Design review of an antibody Fv against an HPr family phosphocarrier protein

The starting design is an antibody Fv that sits across a helical face and the adjoining loops of its target, an HPr family phosphocarrier protein from a Planctomycetota bacterium. All structures and binding outcomes here are predictions, with no measurements behind them.

Target sequence: MEVERTVTVSNKYGLHARASTVLVKTATQYESDVRLGREGGDDFVDAKSILGIMSMGAECGANLCLKAEGADATDALDAISDLFKRKFDEE

Starting design: VH: QVQLVQSGAELKKPGSSVKVSCKASGYNLKFSIINWVKQAPGQGLEWIGRIDFRNGDTHYNQDFKDKATLTVDKSTNTAYMELSSLRSEDTAVYYCARLDKLALADWGQGTLVTVSS VL: DIQMTQSPSTLSASVGDRVTITCKASENVDILLSWYQQKPGKAPKLLIYGADDLQTGVPSRFSGSGSGTDFTLTISSLQPDDFATYYCGQINLKGMTFGQGTKVEVK

Predicted complex (target, then binder):
């Protein structure tokens, strides 16, 4: 069953290399598939892949949709949503 | 565990082309990024390029942009690399590898391409 | 392009030795640095990703450290299975580059 959430990029530099790396490391702790895309868009990247996330180039202020499917999908999205709320510990 | 299976060894003449396949077993490459790596005999690893299975987007090492063409076939879950205008210096083992997390975690077994007259 | 320089190119060691291999990047690569092991006739095998994270199934005697431009792979107590060639590699949006390799061979 697929779970989804909306998050907002609120850290100053957006999903640059460091923030993207933290996101990947968090997502890979979960068995579920996790995908990331722009809100309202239909193009999603693998949240467990550093290049997919960095290529999105999501800037501060961007609204993103998280999708997860698997047994721990809710836990995965809770953890990732928390990263966005904490601004990836950058501020 | 992802297993990437590449097509078999090729013996080619100069000036011809070759197409190497890379197919995942037990895993859908739909969101995967497949990288290709060259290793000439006795040499190190040289990155050729990558292709995003999702949308077909490619990035190439500048040294290979006129040599290699990367494609995917979603219906067969297979990535391809075509090498054109083969020369003796193209003799090498060619690997496909899947990007996972921050690195190339899953590698194909390699395909030896030998170019000789 | 980012250049990756490994030291040493060849290293002679005995079982039980502590082995240290270094990798220097020509530009800041943050922690997007990985280490691979390759044995003759085999594909490379990922050991370390993210500079210091151990890939699943890799023995704990392998460790990585560093960030930015200077990185180290350490084998705390060399085993017979560890005689191989080791490569560092970096990844960014433009592509990947690998170090030239370090061959660890029997003393």

Residues are numbered sequentially along each chain, not by an antibody scheme. Target L51 is surrounded by heavy-chain I33, R50 and L99 and light-chain I91. Beside it, target I50 meets light-chain L32 and heavy-chain L102, which also reaches target T21 and V24. Heavy-chain K101 rests on target T28 while its backbone hydrogen-bonds to the backbone of target K48 and I50. Farther out, heavy-chain F31 lies against target R35, light-chain I31 against target T21, and light-chain L93 against target M54 and S55. Salt bridges join heavy-chain R54 to target D43 and light-chain D53 to target K25. This design is the first running best.

Step 1. Light-chain L32->F/I91->R is predicted to impair binding severely. The original side chains cover target I50 and L51, respectively, and the variant cannot be placed reliably on the target. A bulky ring and a positive charge could each disturb this hydrophobic patch, but their effects are not separated. The starting design is kept.

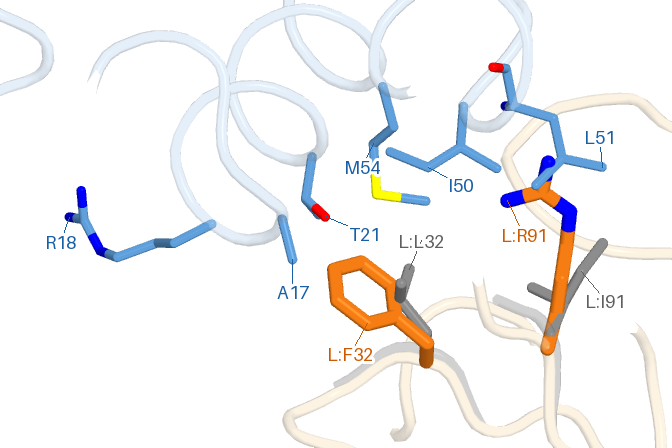
Light-chain L32->F/I91->R laid onto the earlier pose near target I50, L51 and M54, with old side chains gray, new ones orange and target residues blue. These views use one predicted model apiece and draw its polar contacts as dashes; the text counts only contacts that most of the models share.

Step 2. With light-chain L32->R, predicted affinity decreases sharply. Leucine gives target I50 a nonpolar partner in CDR-L1, and with arginine no dependable binding mode emerges. The likely cost is burying a long, charged side chain against a hydrocarbon surface. L32 stays.

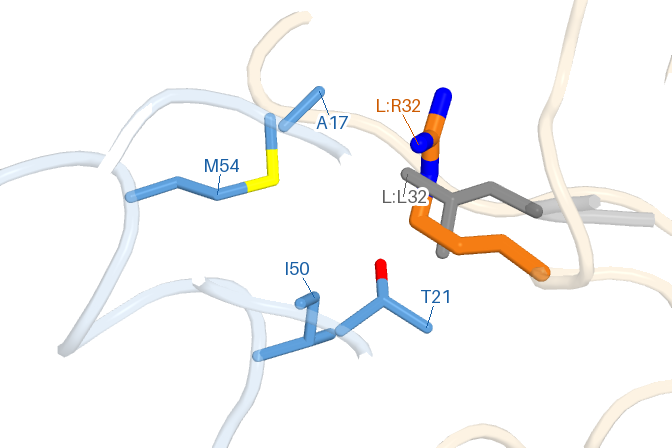
Light-chain L32->R beside target A17, T21, I50 and M54.

Step 3. Heavy-chain L102->H/light-chain D52->E brings a large decrease in predicted affinity. L102 in CDR-H3 fits against target T21, V24 and I50, whereas D52 only grazes target K25. The variant's placement is uncertain. Polar histidine in a largely nonpolar site is the more plausible cause, though the pair does not prove it. Neither change is kept.

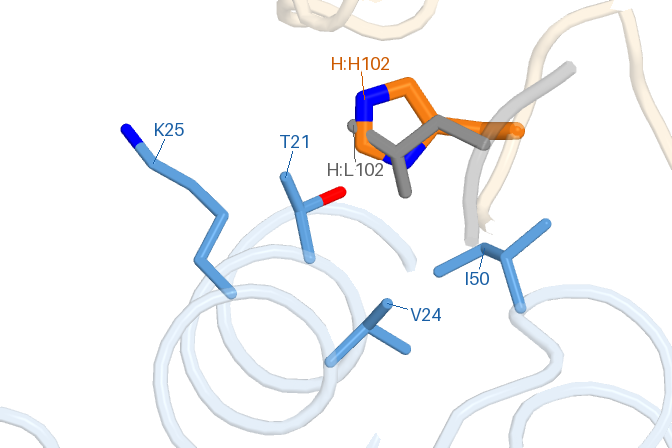
Heavy-chain L102->H among target T21, V24, K25 and I50.

Step 4. Heavy-chain R54->I is predicted to impair binding greatly. This CDR-H2 arginine pairs with target D43 and hydrogen-bonds to the backbone of target F44. An isoleucine side chain can do neither, which may explain why the variant finds no convincing pose. R54 is retained.

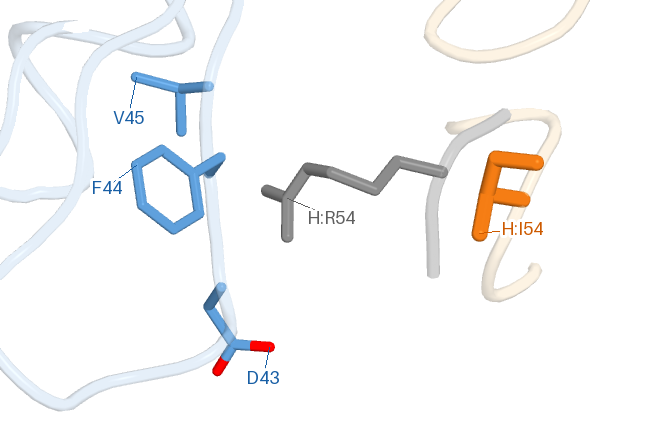
Heavy-chain R54->I next to target D43, F44 and V45.

Step 5. Predicted affinity decreases with heavy-chain I33->W/K101->Y. Tryptophan still contacts target L51 and tyrosine still contacts target T28, but position 101 loses its backbone hydrogen bond to target K48, keeping the one to I50. Heavy-chain F31 also leaves target R35. One or both rings may hinder close seating, and the pair is dropped.

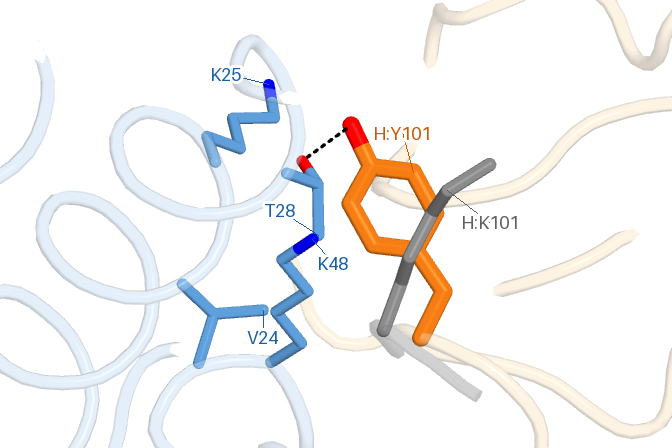
Heavy-chain K101->Y with target V24, K25, T28 and K48.

Step 6. Light-chain I31->D leaves predicted affinity about the same. Isoleucine lies on target T21, while aspartate has no lasting partner; elsewhere, heavy-chain L102 picks up target K25. Either the isoleucine contact is worth little or the new contact offsets its loss. The starting design remains the running best.

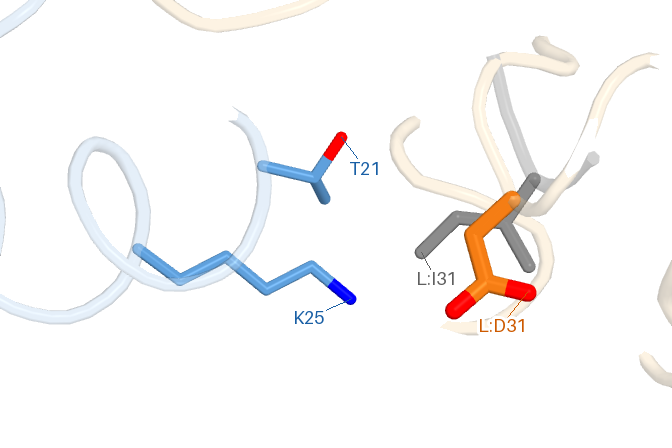
Light-chain I31->D near target T21 and K25.

Step 7. Light-chain G50->V is predicted to impair binding. Glycine lightly touches target K25, whereas valine brushes target R18 in a shifted pose. Heavy-chain R54 trades target D43 for D46 and light-chain L93 gains target L51, but heavy-chain F31 and K101 lose their packing against target R35 and T28. Adding a branched side chain in CDR-L2 appears to push the Fv into a poorer fit, so glycine stays.

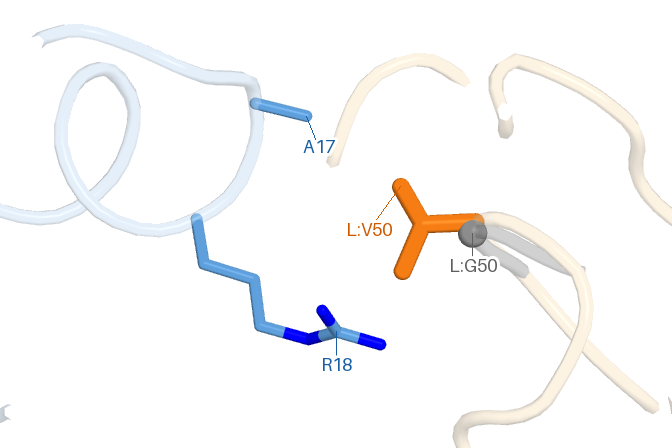
Light-chain G50->V near target A17 and R18, with the old binder laid onto the new pose.

Step 8. For heavy-chain R54->L/L102->Y, predicted affinity decreases steeply. Leucine cannot replace the salt bridge to target D43, and tyrosine may be too large for the site formed by target T21, V24 and I50. No trustworthy pose is available to check either idea, and either change could be responsible. Both are discarded.

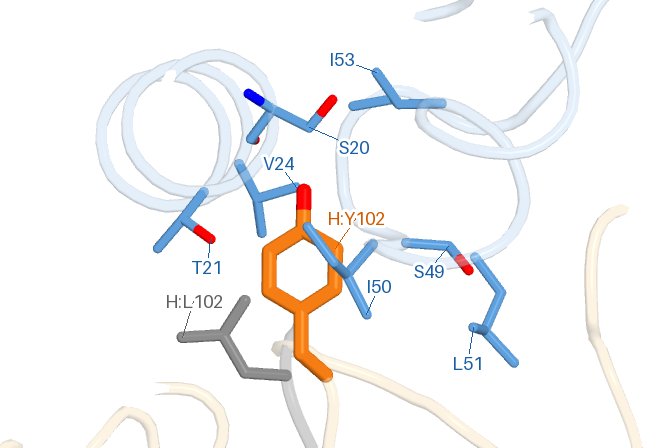
Heavy-chain L102->Y laid onto the earlier pose, among target residues including T21, V24, I50 and L51.

Step 9. Heavy-chain K101->G/light-chain N92->E is predicted to improve binding. Glycine gives up lysine's contact with target T28 but keeps the backbone hydrogen bonds to target K48 and I50, and heavy-chain L102 gains target K25. Light-chain position 92 stays marginal, now skimming target M54 as well as L51. Removing the lysine may let CDR-H3 settle better, although this step alone cannot assign the credit. Both changes enter the running best.

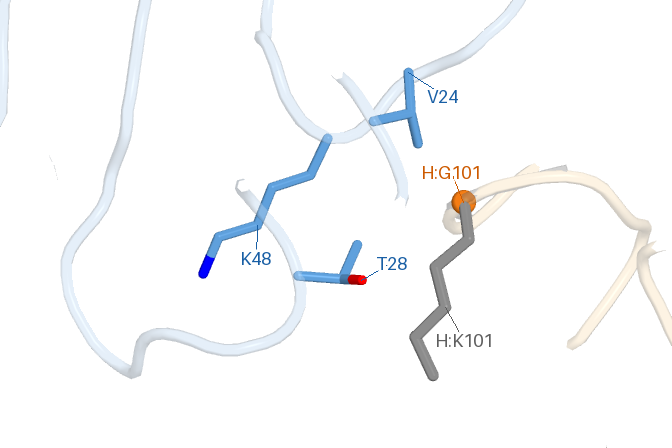
Heavy-chain K101->G beside target V24, T28 and K48.

Step 10. With light-chain D30->Y, predicted affinity increases. Aspartate forms a salt bridge with target R18, while tyrosine lies along target A17, R18 and T21. Broad packing against this helix seems to be worth more than an ion pair that probably competes with water. Y30 is carried forward.

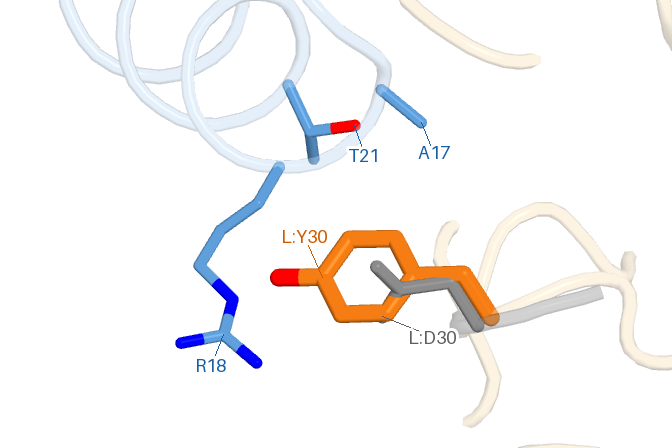
Light-chain D30->Y with target A17, R18 and T21.

Step 11. Heavy-chain G101->Y causes a large decrease in predicted affinity. Glycine bonds backbone to backbone with target K48 and I50, and the tyrosine variant has no well-defined pose. The ring probably obstructs that close approach. Tyrosine does hold a pose in step 5, so the extent of the harm may depend on the surrounding residues. G101 stays.

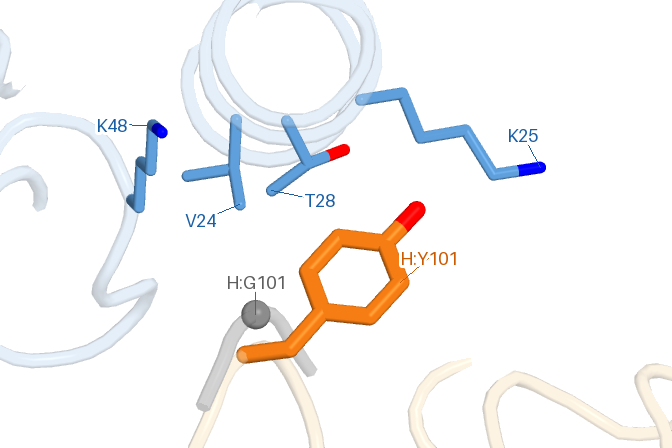
Heavy-chain G101->Y near target V24, K25, T28 and K48.

Step 12. Heavy-chain D100->Y increases predicted affinity. Aspartate hardly reaches target K48, despite their opposite charges, whereas tyrosine rests against both target T28 and K48. Its ring can cover a threonine methyl group and the hydrocarbon part of a lysine, and it plausibly recovers the T28 packing given up in step 9. Y100 joins the running best.

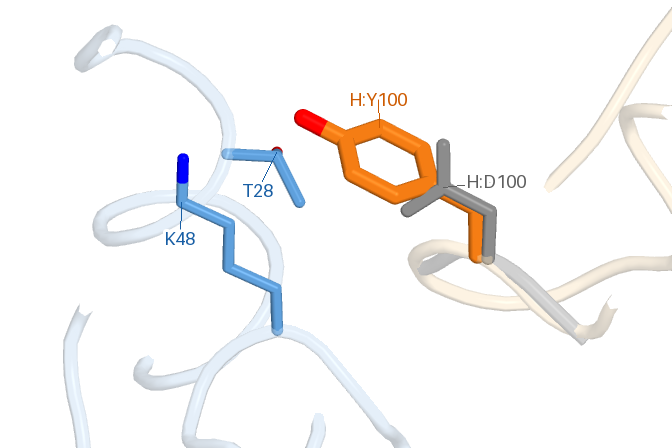
Heavy-chain D100->Y beside target T28 and K48.

Step 13. Heavy-chain L99->R/light-chain I31->Q is predicted to impair binding severely. In the running best, L99 contacts target I50 and L51 and I31 contacts target T21; the variant's contacts cannot be assigned reliably. Since light-chain position 31 accepts aspartate in step 6, suspicion falls mainly on the arginine in the hydrophobic center. Neither change is adopted.

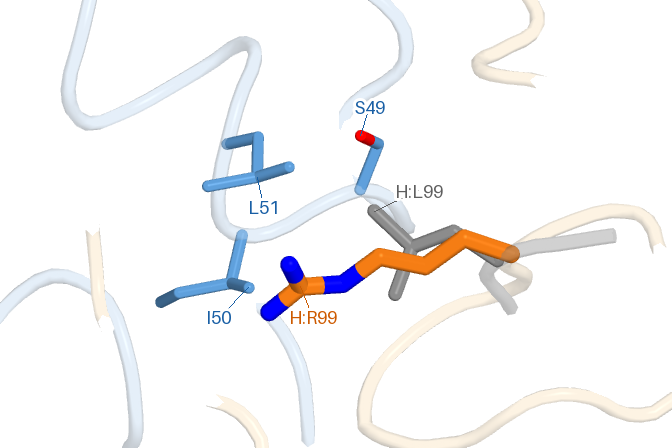
Heavy-chain L99->R next to target S49, I50 and L51.

Step 14. Predicted affinity decreases with heavy-chain G101->D/light-chain E92->K. Aspartate keeps the backbone hydrogen bonds, presses against target V24 and T28 and adds a hydrogen bond to T28. Lysine, like glutamate, only grazes target L51. However, heavy-chain L102 loses target K25 and light-chain L32 loses target M54. Those losses, or the cost of partly burying a carboxylate, may outweigh the new contacts, though the charge reversal at 92 could also contribute. The running best stands.

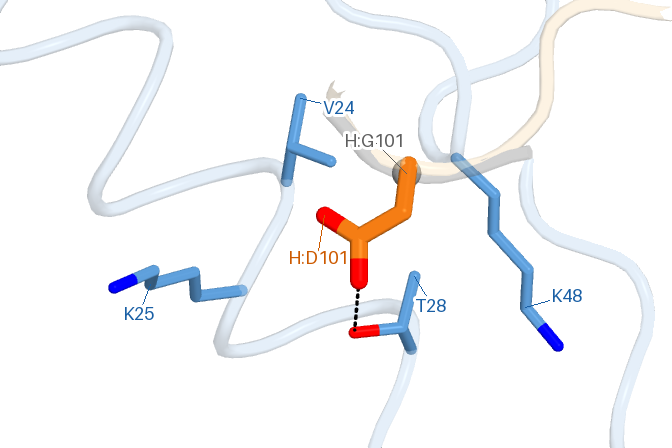
Heavy-chain G101->D among target V24, K25, T28 and K48.

Step 15. Heavy-chain G101->K, a return to the starting residue, is predicted to impair binding. Lysine keeps the backbone bonds and regains target T28, but heavy-chain Y100 loses that same threonine and heavy-chain L102 loses target K25. This single change isolates a preference for glycine in the current design, apparently because a side chain here interferes with its neighbors' packing. Glycine is kept.

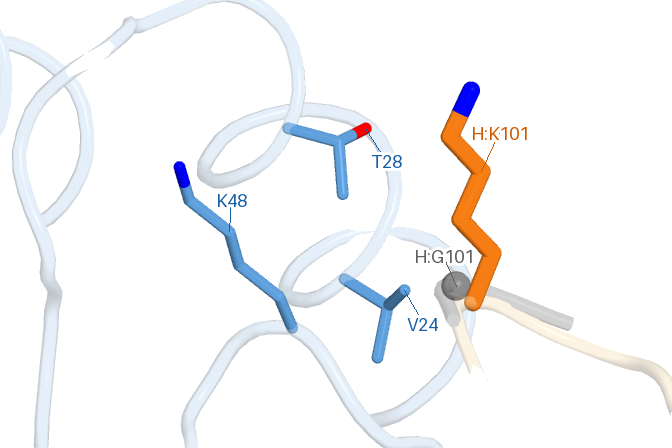
Heavy-chain G101->K with target V24, T28 and K48.

Step 16. Heavy-chain R50->H makes little difference to predicted affinity. Arginine lies against target L51, which histidine scarcely touches. Other binder residues also surround L51, so full contact from this position may be dispensable. The running best keeps R50.

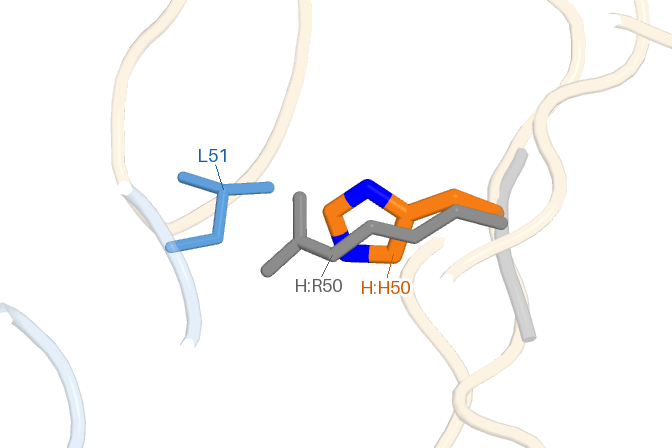
Heavy-chain R50->H beside target L51.

Step 17. With heavy-chain Y27->F/light-chain I31->W, predicted affinity decreases. Phenylalanine loses only a faint contact with target D33. Tryptophan lies on target R18 where isoleucine meets T21, and light-chain Y30 loses its hold on both of those residues. Competition between the neighboring rings is a reasonable explanation, though the heavy-chain change is not ruled out. Both are set aside.

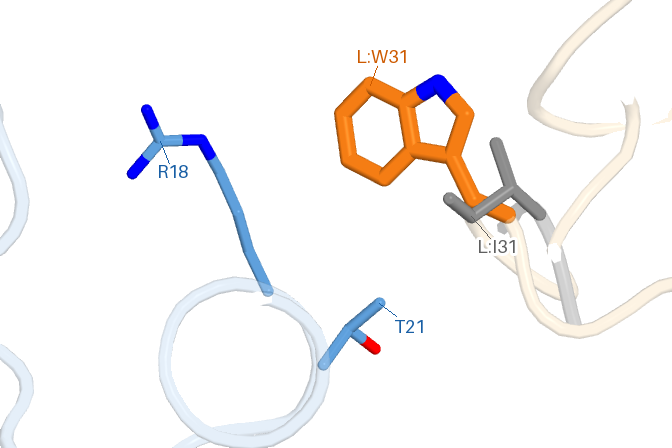
Light-chain I31->W near target R18 and T21.

The best design overall is the one from step 12, which carries heavy-chain D100->Y/K101->G and light-chain D30->Y/N92->E. Its predicted affinity is far higher than that of the starting design, and its interface is modelled with confidence.

Final design: VH: QVQLVQSGAELKKPGSSVKVSCKASGYNLKFSIINWVKQAPGQGLEWIGRIDFRNGDTHYNQDFKDKATLTVDKSTNTAYMELSSLRSEDTAVYYCARLYGLALADWGQGTLVTVSS VL: DIQMTQSPSTLSASVGDRVTITCKASENVYILLSWYQQKPGKAPKLLIYGADDLQTGVPSRFSGSGSGTDFTLTISSLQPDDFATYYCGQIELKGMTFGQGTKVEVK

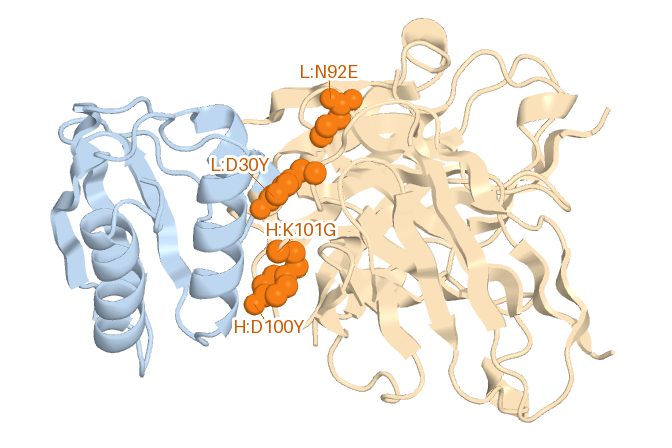
The whole final complex, with the target pale blue, the binder pale orange and the side chains that differ from the start as orange spheres.

The predictions favor an aliphatic center over target I50 and L51, supplied by heavy-chain I33, L99 and L102 and light-chain L32 and I91. Beside it, they favor glycine at heavy-chain 101, which bonds to the backbone of target K48 and I50 and seems to leave room for its neighbors. Tyrosine does better than aspartate at heavy-chain 100, over target T28 and K48, and at light-chain 30, over target A17, R18 and T21. Arginine is preferred at heavy-chain 54, facing target D43. The salt bridge from light-chain D53 to target K25 persists but is untested, and light-chain E92 has no separately demonstrated benefit.

The predictions argue against charged or bulkier residues in the hydrophobic center, although most of that evidence comes from paired changes. They also disfavor an aliphatic replacement for heavy-chain R54, valine at light-chain 50, and side chains that appear to crowd either tyrosine. Heavy-chain 50 tolerates histidine and light-chain 31 tolerates aspartate, neither with a predicted gain.